A binder at this site on CutA, a divalent-cation tolerance protein from Parvularculaceae, faced a mixed chemical problem. Helices and neighbouring loops placed acidic side chains beside hydrophobic ones, and covering such a surface means displacing water without leaving polar groups unpaired.

The target sequence: MSDCVILYVTAPDTPTANTLARALIDDRAAACVNVLPGVTSHFVWDGAAQCAEETVMIVKTTTKAAGRARQLIAELHPYDTPAIIALPVDRNRSSGAYLGWISLQTP

The starting nanobody: QVQLQESGGGLEQAGDSLRLSCAASGLDKRNSVIGWFRQAPGKEREFVAYITLSTGYTYYTNSVKGRFTISRDNAKNTVYLQMNSLKPEDTAVYYCARLRKTGDRGGSPEWAYWGQGTQVTVSS

Structure prediction before any mutation:
Amino acid sequence: MSDCVILYVTAPDTPTANTLARALIDDRAAACVNVLPGVTSHFVWDGAAQCAEETVMIVKTTTKAAGRARQLIAELHPYDTPAIIALPVDRNRSSGAYLGWISLQTP
Amino acid sequence: QVQLQESGGGLEQAGDSLRLSCAASGLDKRNSVIGWFRQAPGKEREFVAYITLSTGYTYYTNSVKGRFTISRDNAKNTVYLQMNSLKPEDTAVYYCARLRKTGDRGGSPEWAYWGQGTQVTVSS
Repeated sequence: MSDCVILYVTAPDTPTANTLARALIDDRAAACVNVLPGVTSHFVWDGAAQCAEETVMIVKTTTKAAGRARQLIAELHPYDTPAIIALPVDRNRSSGAYLGWISLQTP
Repeated sequence: QVQLQESGGGLEQAGDSLRLSCAASGLDKRNSVIGWFRQAPGKEREFVAYITLSTGYTYYTNSVKGRFTISRDNAKNTVYLQMNSLKPEDTAVYYCARLRKTGDRGGSPEWAYWGQGTQVTVSS
């Protein structure tokens, strides 16, 4: 069974997130991308508190494809340092059929 | 400073092929995205295709998919647009541009550093 990972990614808006998602699916670097608009981000940047509306992407992929996915996201993403965080998937508590499907989509 | 220069335009007959070049100077950064656009007389500029220079991903507008191929030669800092099966509606000035990053805080990317354009004319 192939190891699966989720990439947690933020984008400045939904059109940007959809552009990234389309590229990931076309390139078979991800099996599925959920796009969640309406996220409020709180952070400190350049010494000042910031609050911005962003879009979250949940990128369902495999360990094998994740490097390519990260590189493609970084290249197309408008930020120089986009948030791209890998989250492990618990194989034993996840749907084996669904994880298998992810592996088939990301050769 | 990034500068883009198109070349390779000309007069062709319908069904012919033509290859455009987009030469980049000052492109010393990693991770760049180069796109082709076109503008027919009296029309707005429209997207044709882009390529990611590091990862090699390509994306095309529907009207050229299957006929046009975008490619790159990173050693020569050049992006190509191979146009096959040309149609009269492909007649336009073709421009290349680079997708500009907005830094780390907000905003959608913009296409920038536009070249001067190269004319493609396709007669029936």

All structures and effects on binding came from a computational model, not from measurement. Residues are numbered sequentially along each chain, without an antibody numbering scheme. Each variant carried changes to the binder and was compared with the parent, the best design up to that point.

At the start, the binder's CDR2 loop lay against the target's helices around Glu75 and Asp26, while CDR3 followed the target loop from His77 to Thr81.

The first variant changed threonine 52 to arginine and proline 109 to isoleucine, and predicted binding fell sharply. No reliable bound structure emerged. Thr52 had rested against the target's Glu75 and Leu76, where arginine may have been too long, and Pro109 against its Pro78.

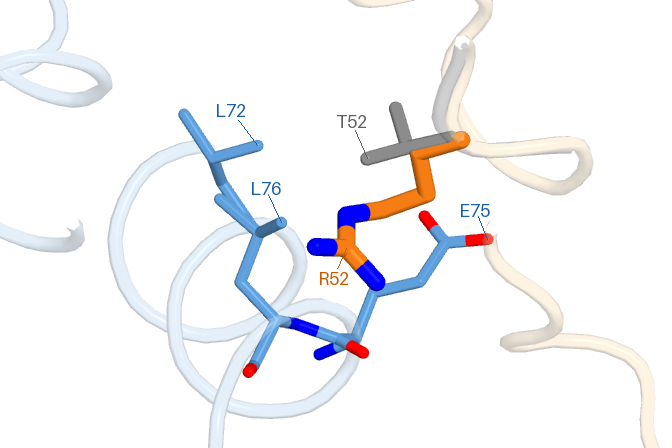
Threonine 52 to arginine, overlaid on the parent's pose near Leu72, Glu75 and Leu76, with the old side chain gray, the new one orange and target residues blue. Only one of the repeated predictions is pictured each time, with dashes for its possible hydrogen bonds; the text goes by what most predictions agree on, which may be fewer bonds.

Given tyrosine 59 to glutamine and arginine 105 to serine, the binder was expected to bind far worse. Tyr59 had lain against the target's Arg22, which glutamine only grazed. Position 105 made little contact either way, so the lost aromatic packing seemed the likelier cause.

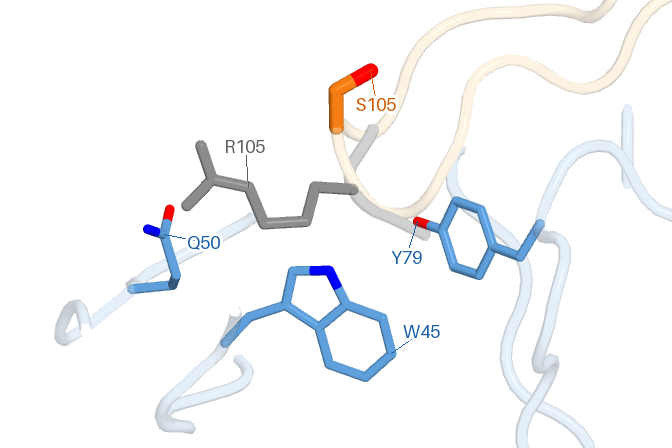
Arginine 105 to serine near the target's Trp45, Gln50 and Tyr79.

A variant combining serine 54 to histidine, tyrosine 57 to valine, tyrosine 59 to arginine and arginine 105 to serine was predicted to bind much less tightly. Its placement was uncertain. Tyr57 had covered the target's Ala23, Asp26, Asp27 and Leu72 and hydrogen-bonded to Asp26, a reach that valine lacks.

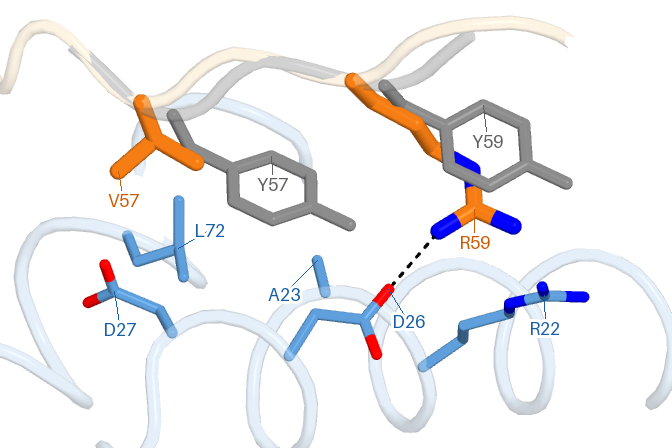
Tyrosine 57 to valine and tyrosine 59 to arginine near the target's Arg22, Asp26 and Leu72.

With threonine 52 to tyrosine, threonine 55 to glycine, tyrosine 57 to isoleucine and proline 109 to tryptophan, modelled binding dropped steeply. The model could not settle on a complex. The changes removed the hydroxyls with which Thr55 and Tyr57 had bonded to the target's Glu75 and Asp26, and added two bulky rings.

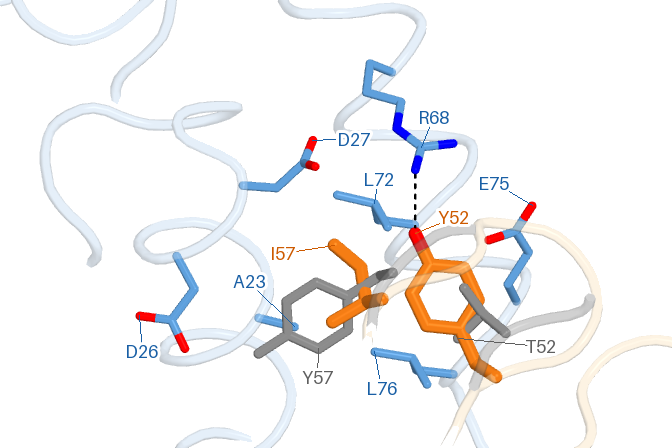
Tyrosine 57 to isoleucine and threonine 52 to tyrosine near the target's Asp26, Glu75 and Leu76.

Serine 54 to arginine with lysine 101 to glutamate sent predicted binding far below the parent's. The binder had no dependable position. Lys101 had hydrogen-bonded to the target's backbone at Ala74, Glu75 and His77. Carbonyls at a helix end suit a positive donor and would probably repel glutamate.

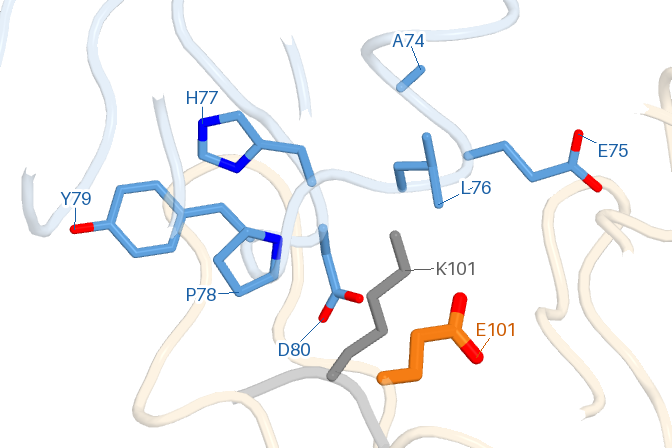
Lysine 101 to glutamate, overlaid on the parent's pose near the target's Ala74, Glu75 and His77.

Given tyrosine 59 to leucine and leucine 99 to glycine, the binder was expected to fare much worse. It could not be placed with confidence. Leucine offers the target's Arg22 no aromatic face, and although Leu99 had only brushed the target's Leu76, glycine may have loosened the base of CDR3.

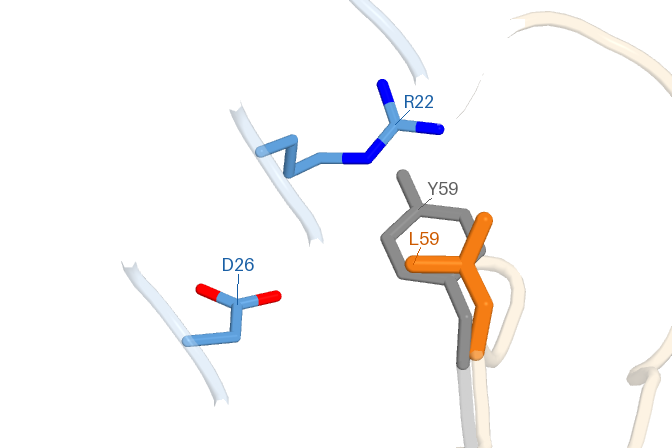
Tyrosine 59 to leucine, overlaid on the parent's pose near the target's Arg22 and Asp26.

The variant with serine 32 to aspartate, threonine 52 to arginine, serine 54 to arginine and glycine 103 to alanine was modelled as binding far less tightly. No credible arrangement appeared. Positions 32, 52 and 54 had all faced the target's Glu75, so crowding may have outweighed any attraction to the arginines.

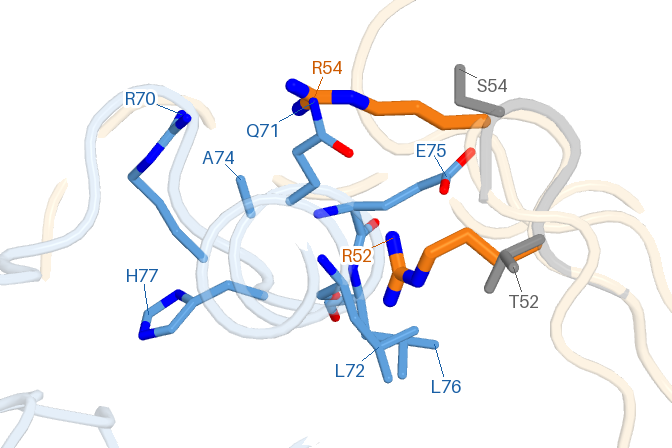
Threonine 52 and serine 54, each to arginine, overlaid on the parent's pose near the target's Glu75 and Leu76.

With serine 54 to phenylalanine and glycine 103 to serine, predicted binding went up, and this variant became the parent. Phe54 gave up serine's side-chain hydrogen bond to the target's Glu75 but kept the backbone bond and lay across Gln71 and Glu75, whose carbon stems can support a ring. Ser103 touched the target's Trp45, and the backbone bond to its Asp80 passed from position 103 to Thr102. The binder's Asp104 lost its contacts with Trp45 and the like-charged Asp80, while its Leu99 and Arg105 gained the target's Leu76 and Phe43, respectively. Either change could have helped.

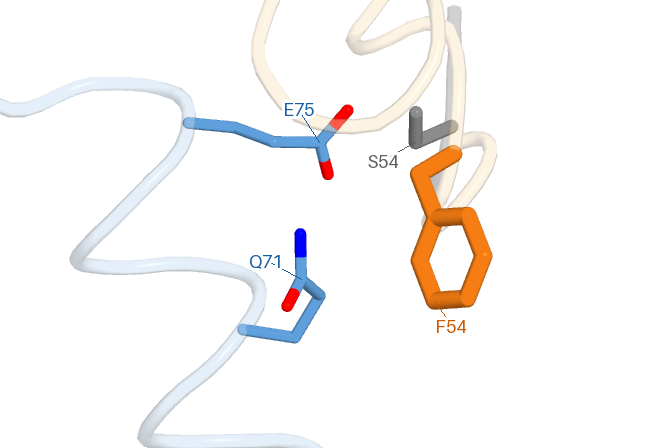
Serine 54 to phenylalanine beside the target's Gln71 and Glu75.

Lysine 101 to methionine with serine 103 to tyrosine lowered computed binding greatly. The complex was poorly defined. Methionine resembles lysine in shape but cannot donate hydrogen bonds to the target's backbone, and tyrosine may have been too large beside its Trp45.

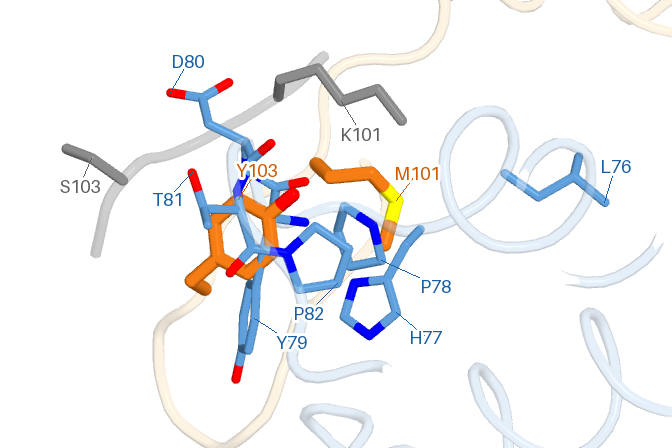
Lysine 101 to methionine and serine 103 to tyrosine, overlaid on the parent's pose near the target's His77, Pro78 and Asp80.

Given asparagine 31 to methionine, valine 33 to histidine, threonine 55 to lysine and tyrosine 59 to aspartate, the binder was expected to bind far worse. Its position was unresolved. Val33 and Thr55 had fitted against the target's Glu75, and respectively its Leu76 and Leu72, where larger polar residues may not fit.

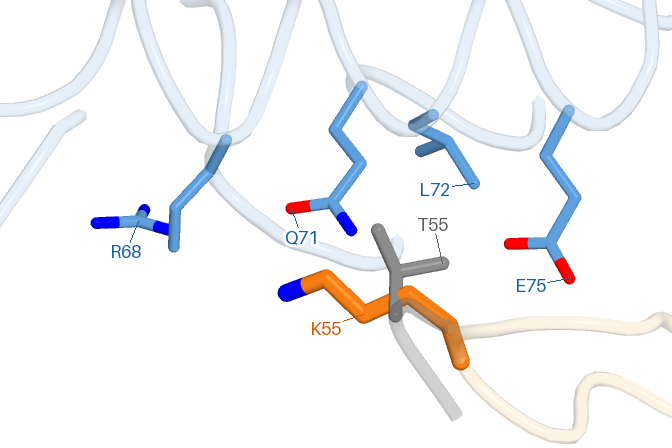
Threonine 55 to lysine near the target's Gln71, Leu72 and Glu75.

The variant with tyrosine 57 to arginine and tyrosine 59 to lysine was predicted to bind much less tightly. Arg57 formed salt bridges with the target's Asp26 and Asp27, but Lys59 made no lasting contact, and the binder's Ser108 lost its hydrogen bond to the target's Asp13. The new charge pairs apparently could not compensate.

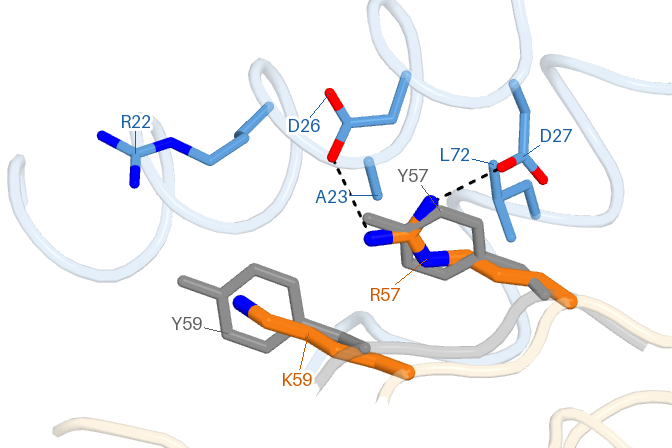
Tyrosine 57 to arginine and tyrosine 59 to lysine near the target's Arg22, Asp26 and Asp27.

With valine 33 to histidine, tyrosine 57 to phenylalanine, arginine 105 to tyrosine and glycine 107 to lysine, modelled binding fell a long way. No trustworthy complex resulted. Phenylalanine lacked the hydroxyl for the target's Asp26, and tyrosine could not reproduce the salt bridge that Arg105 by then made with the target's Glu54. No single cause stood out.

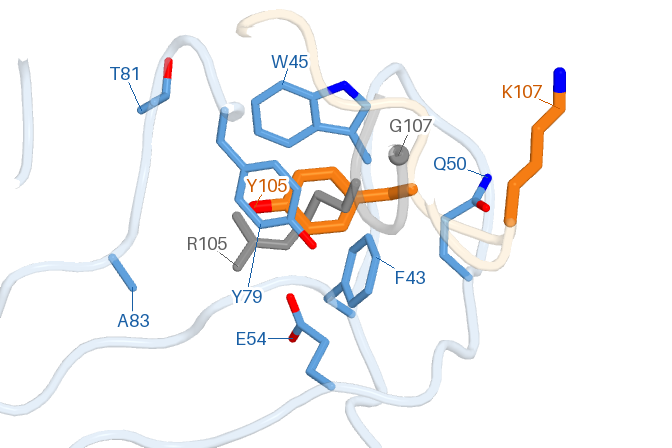
Arginine 105 to tyrosine and glycine 107 to lysine near the target's Phe43, Glu54 and Tyr79.

Serine 108 to aspartate with proline 109 to isoleucine raised predicted binding, and both were carried forward. Pro109 had touched the target's Thr16 and Pro78, whereas Ile109 packed against Thr16 and Thr19. Asp108 traded a hydrogen bond to the target's Asp13 for a like-charge encounter, so isoleucine seemed the likelier benefit. That cast suspicion on Arg52 in the first variant.

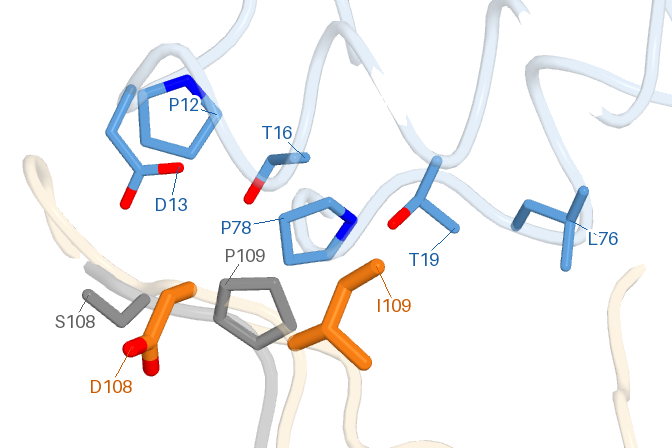
Proline 109 to isoleucine and serine 108 to aspartate near the target's Asp13, Thr16 and Thr19.

Given leucine 53 to arginine, phenylalanine 54 to leucine, threonine 55 to methionine and aspartate 108 to glutamate, the binder was expected to bind much more weakly. The backbone bonds to the target's Glu75 survived, and Thr52 gained a hydrogen bond to it. However, Met55 lost threonine's side-chain bond to Glu75 and backbone bond to the target's Arg68, which may have mattered more. Glu108 still faced the target's Asp13.

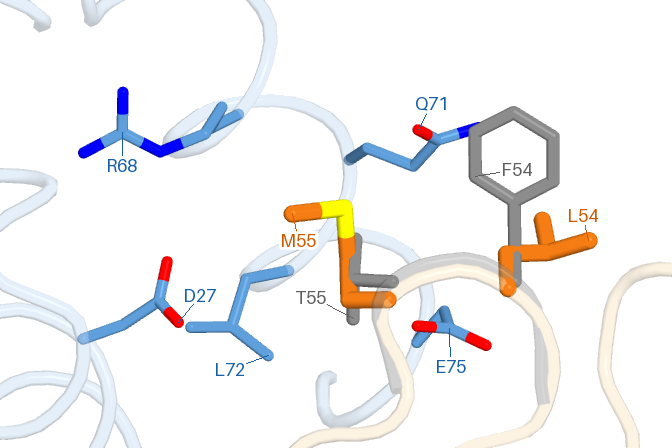
Threonine 55 to methionine and phenylalanine 54 to leucine near the target's Arg68, Gln71 and Glu75.

The variant with arginine 105 to tyrosine and glycine 107 to alanine was predicted to bind about as well as the parent, which was retained. Tyr105 lost the salt bridge to the target's Glu54 but packed against its Phe43 and Tyr79, perhaps an even trade. Position 107 remained peripheral.

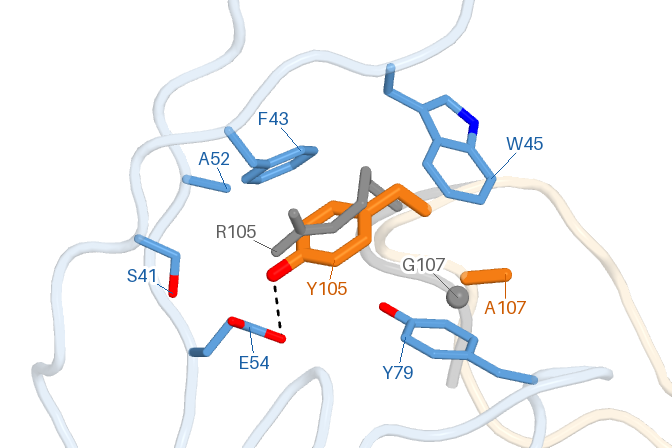
Arginine 105 to tyrosine and glycine 107 to alanine near the target's Phe43, Glu54 and Tyr79.

With arginine 30 to asparagine, threonine 102 to serine, glycine 107 to alanine and aspartate 108 to glycine, computed binding rose, giving a new parent. Ser102 kept the backbone bonds to the target's Pro78 and Asp80, while positions 30 and 107 hardly met the target. Gly108 removed the negative charge beside the target's Asp13, a plausible benefit that was not isolated.

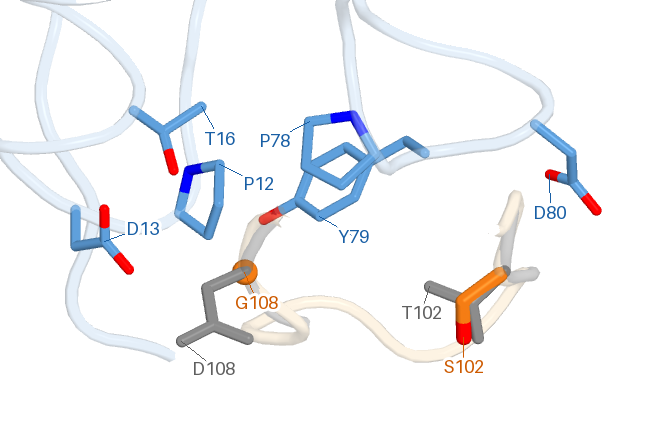
Threonine 102 to serine and aspartate 108 to glycine near the target's Asp13, Pro78 and Asp80.

Threonine 52 to aspartate with alanine 107 to glycine cut predicted binding severely. The binder found no convincing seat. Earlier parents had tolerated Gly107, which pointed to Asp52, a carboxylate introduced beside the target's acidic Glu75 and hydrophobic Leu76.

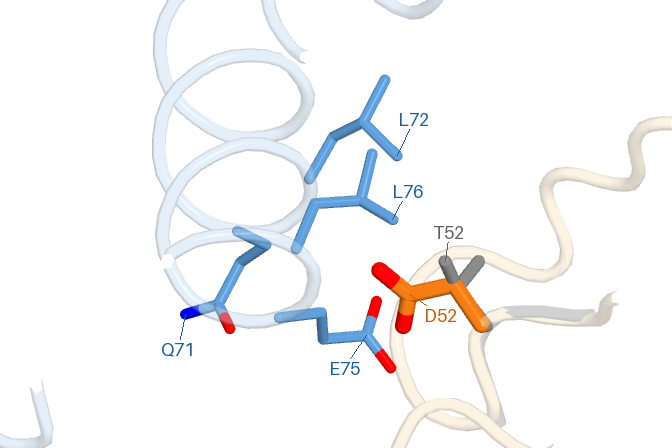
Threonine 52 to aspartate, overlaid on the parent's pose near the target's Glu75 and Leu76.

Given tyrosine 57 to asparagine and glycine 106 to leucine, the binder was expected to bind worse. Of tyrosine's target contacts, Asn57 kept only Leu72, and Thr55 lost its backbone bond to the target's Arg68. Leu106 kept a backbone bond to the target's Tyr79 and added packing against the target's Ala52 and Glu54, apparently too little to compensate.

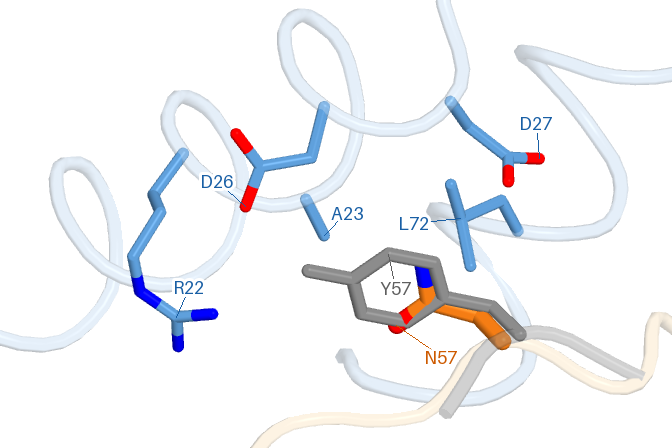
Tyrosine 57 to asparagine near the target's Ala23, Asp26, Asp27 and Leu72.

The variant with tyrosine 50 to phenylalanine, lysine 101 to proline, aspartate 104 to serine and arginine 105 to leucine was predicted to bind far less tightly. Its bound structure was unreliable. Proline could not replace lysine's bonds to the target's backbone, nor leucine the arginine's bonds to the target's Glu54 and Thr81.

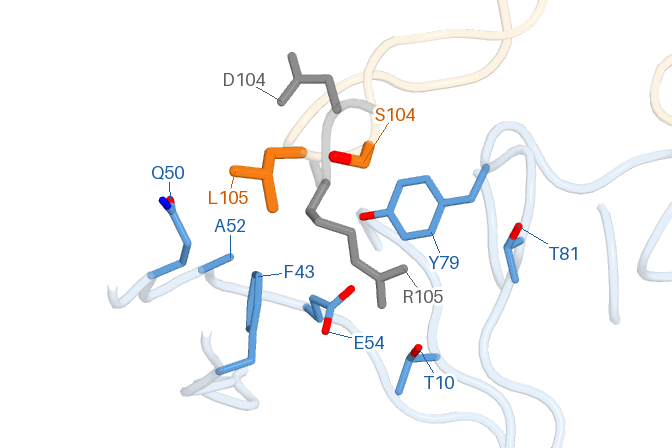
Arginine 105 to leucine and aspartate 104 to serine near the target's Phe43, Glu54 and Thr81.

The best design overall carried Asn30, Phe54, Ser102, Ser103, Ala107, Gly108 and Ile109. It had a confidently modelled interface and was predicted to bind far better than the start.

Its sequence: QVQLQESGGGLEQAGDSLRLSCAASGLDKNNSVIGWFRQAPGKEREFVAYITLFTGYTYYTNSVKGRFTISRDNAKNTVYLQMNSLKPEDTAVYYCARLRKSSDRGAGIEWAYWGQGTQVTVSS

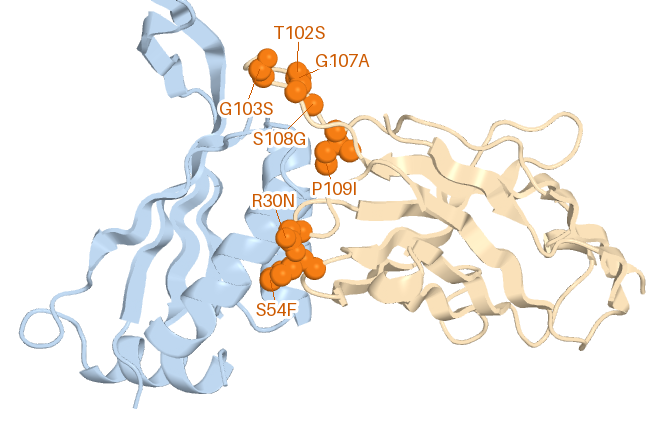
The final complex, with the target pale blue, the binder pale orange and side chains that differ from the start as orange spheres.

Because changes always came in groups, preferences at single positions remained inferences. Around the target's Glu75 and Leu76, the predictions favored compact binder residues, Val33, Thr52 and Thr55, with Tyr50 and Leu99 against Leu76, Phe54 across Gln71 and Glu75, and CDR2 backbone bonds to Glu75. On the neighbouring helix they favored tyrosines at binder positions 57 and 59, facing the target's Asp26 and Arg22.

In CDR3, they favored Lys101 as a donor to the target's backbone, small residues at 102 and 103, arginine or tyrosine at 105 against the target's Phe43, and isoleucine at 109 against its Thr16 and Thr19. An uncharged residue at 108 appeared preferable beside the target's Asp13. The predictions argued against bulk or charge at binder position 52, against replacing Lys101 or either CDR2 tyrosine, and against adding positive charge simply because the target surface was acidic.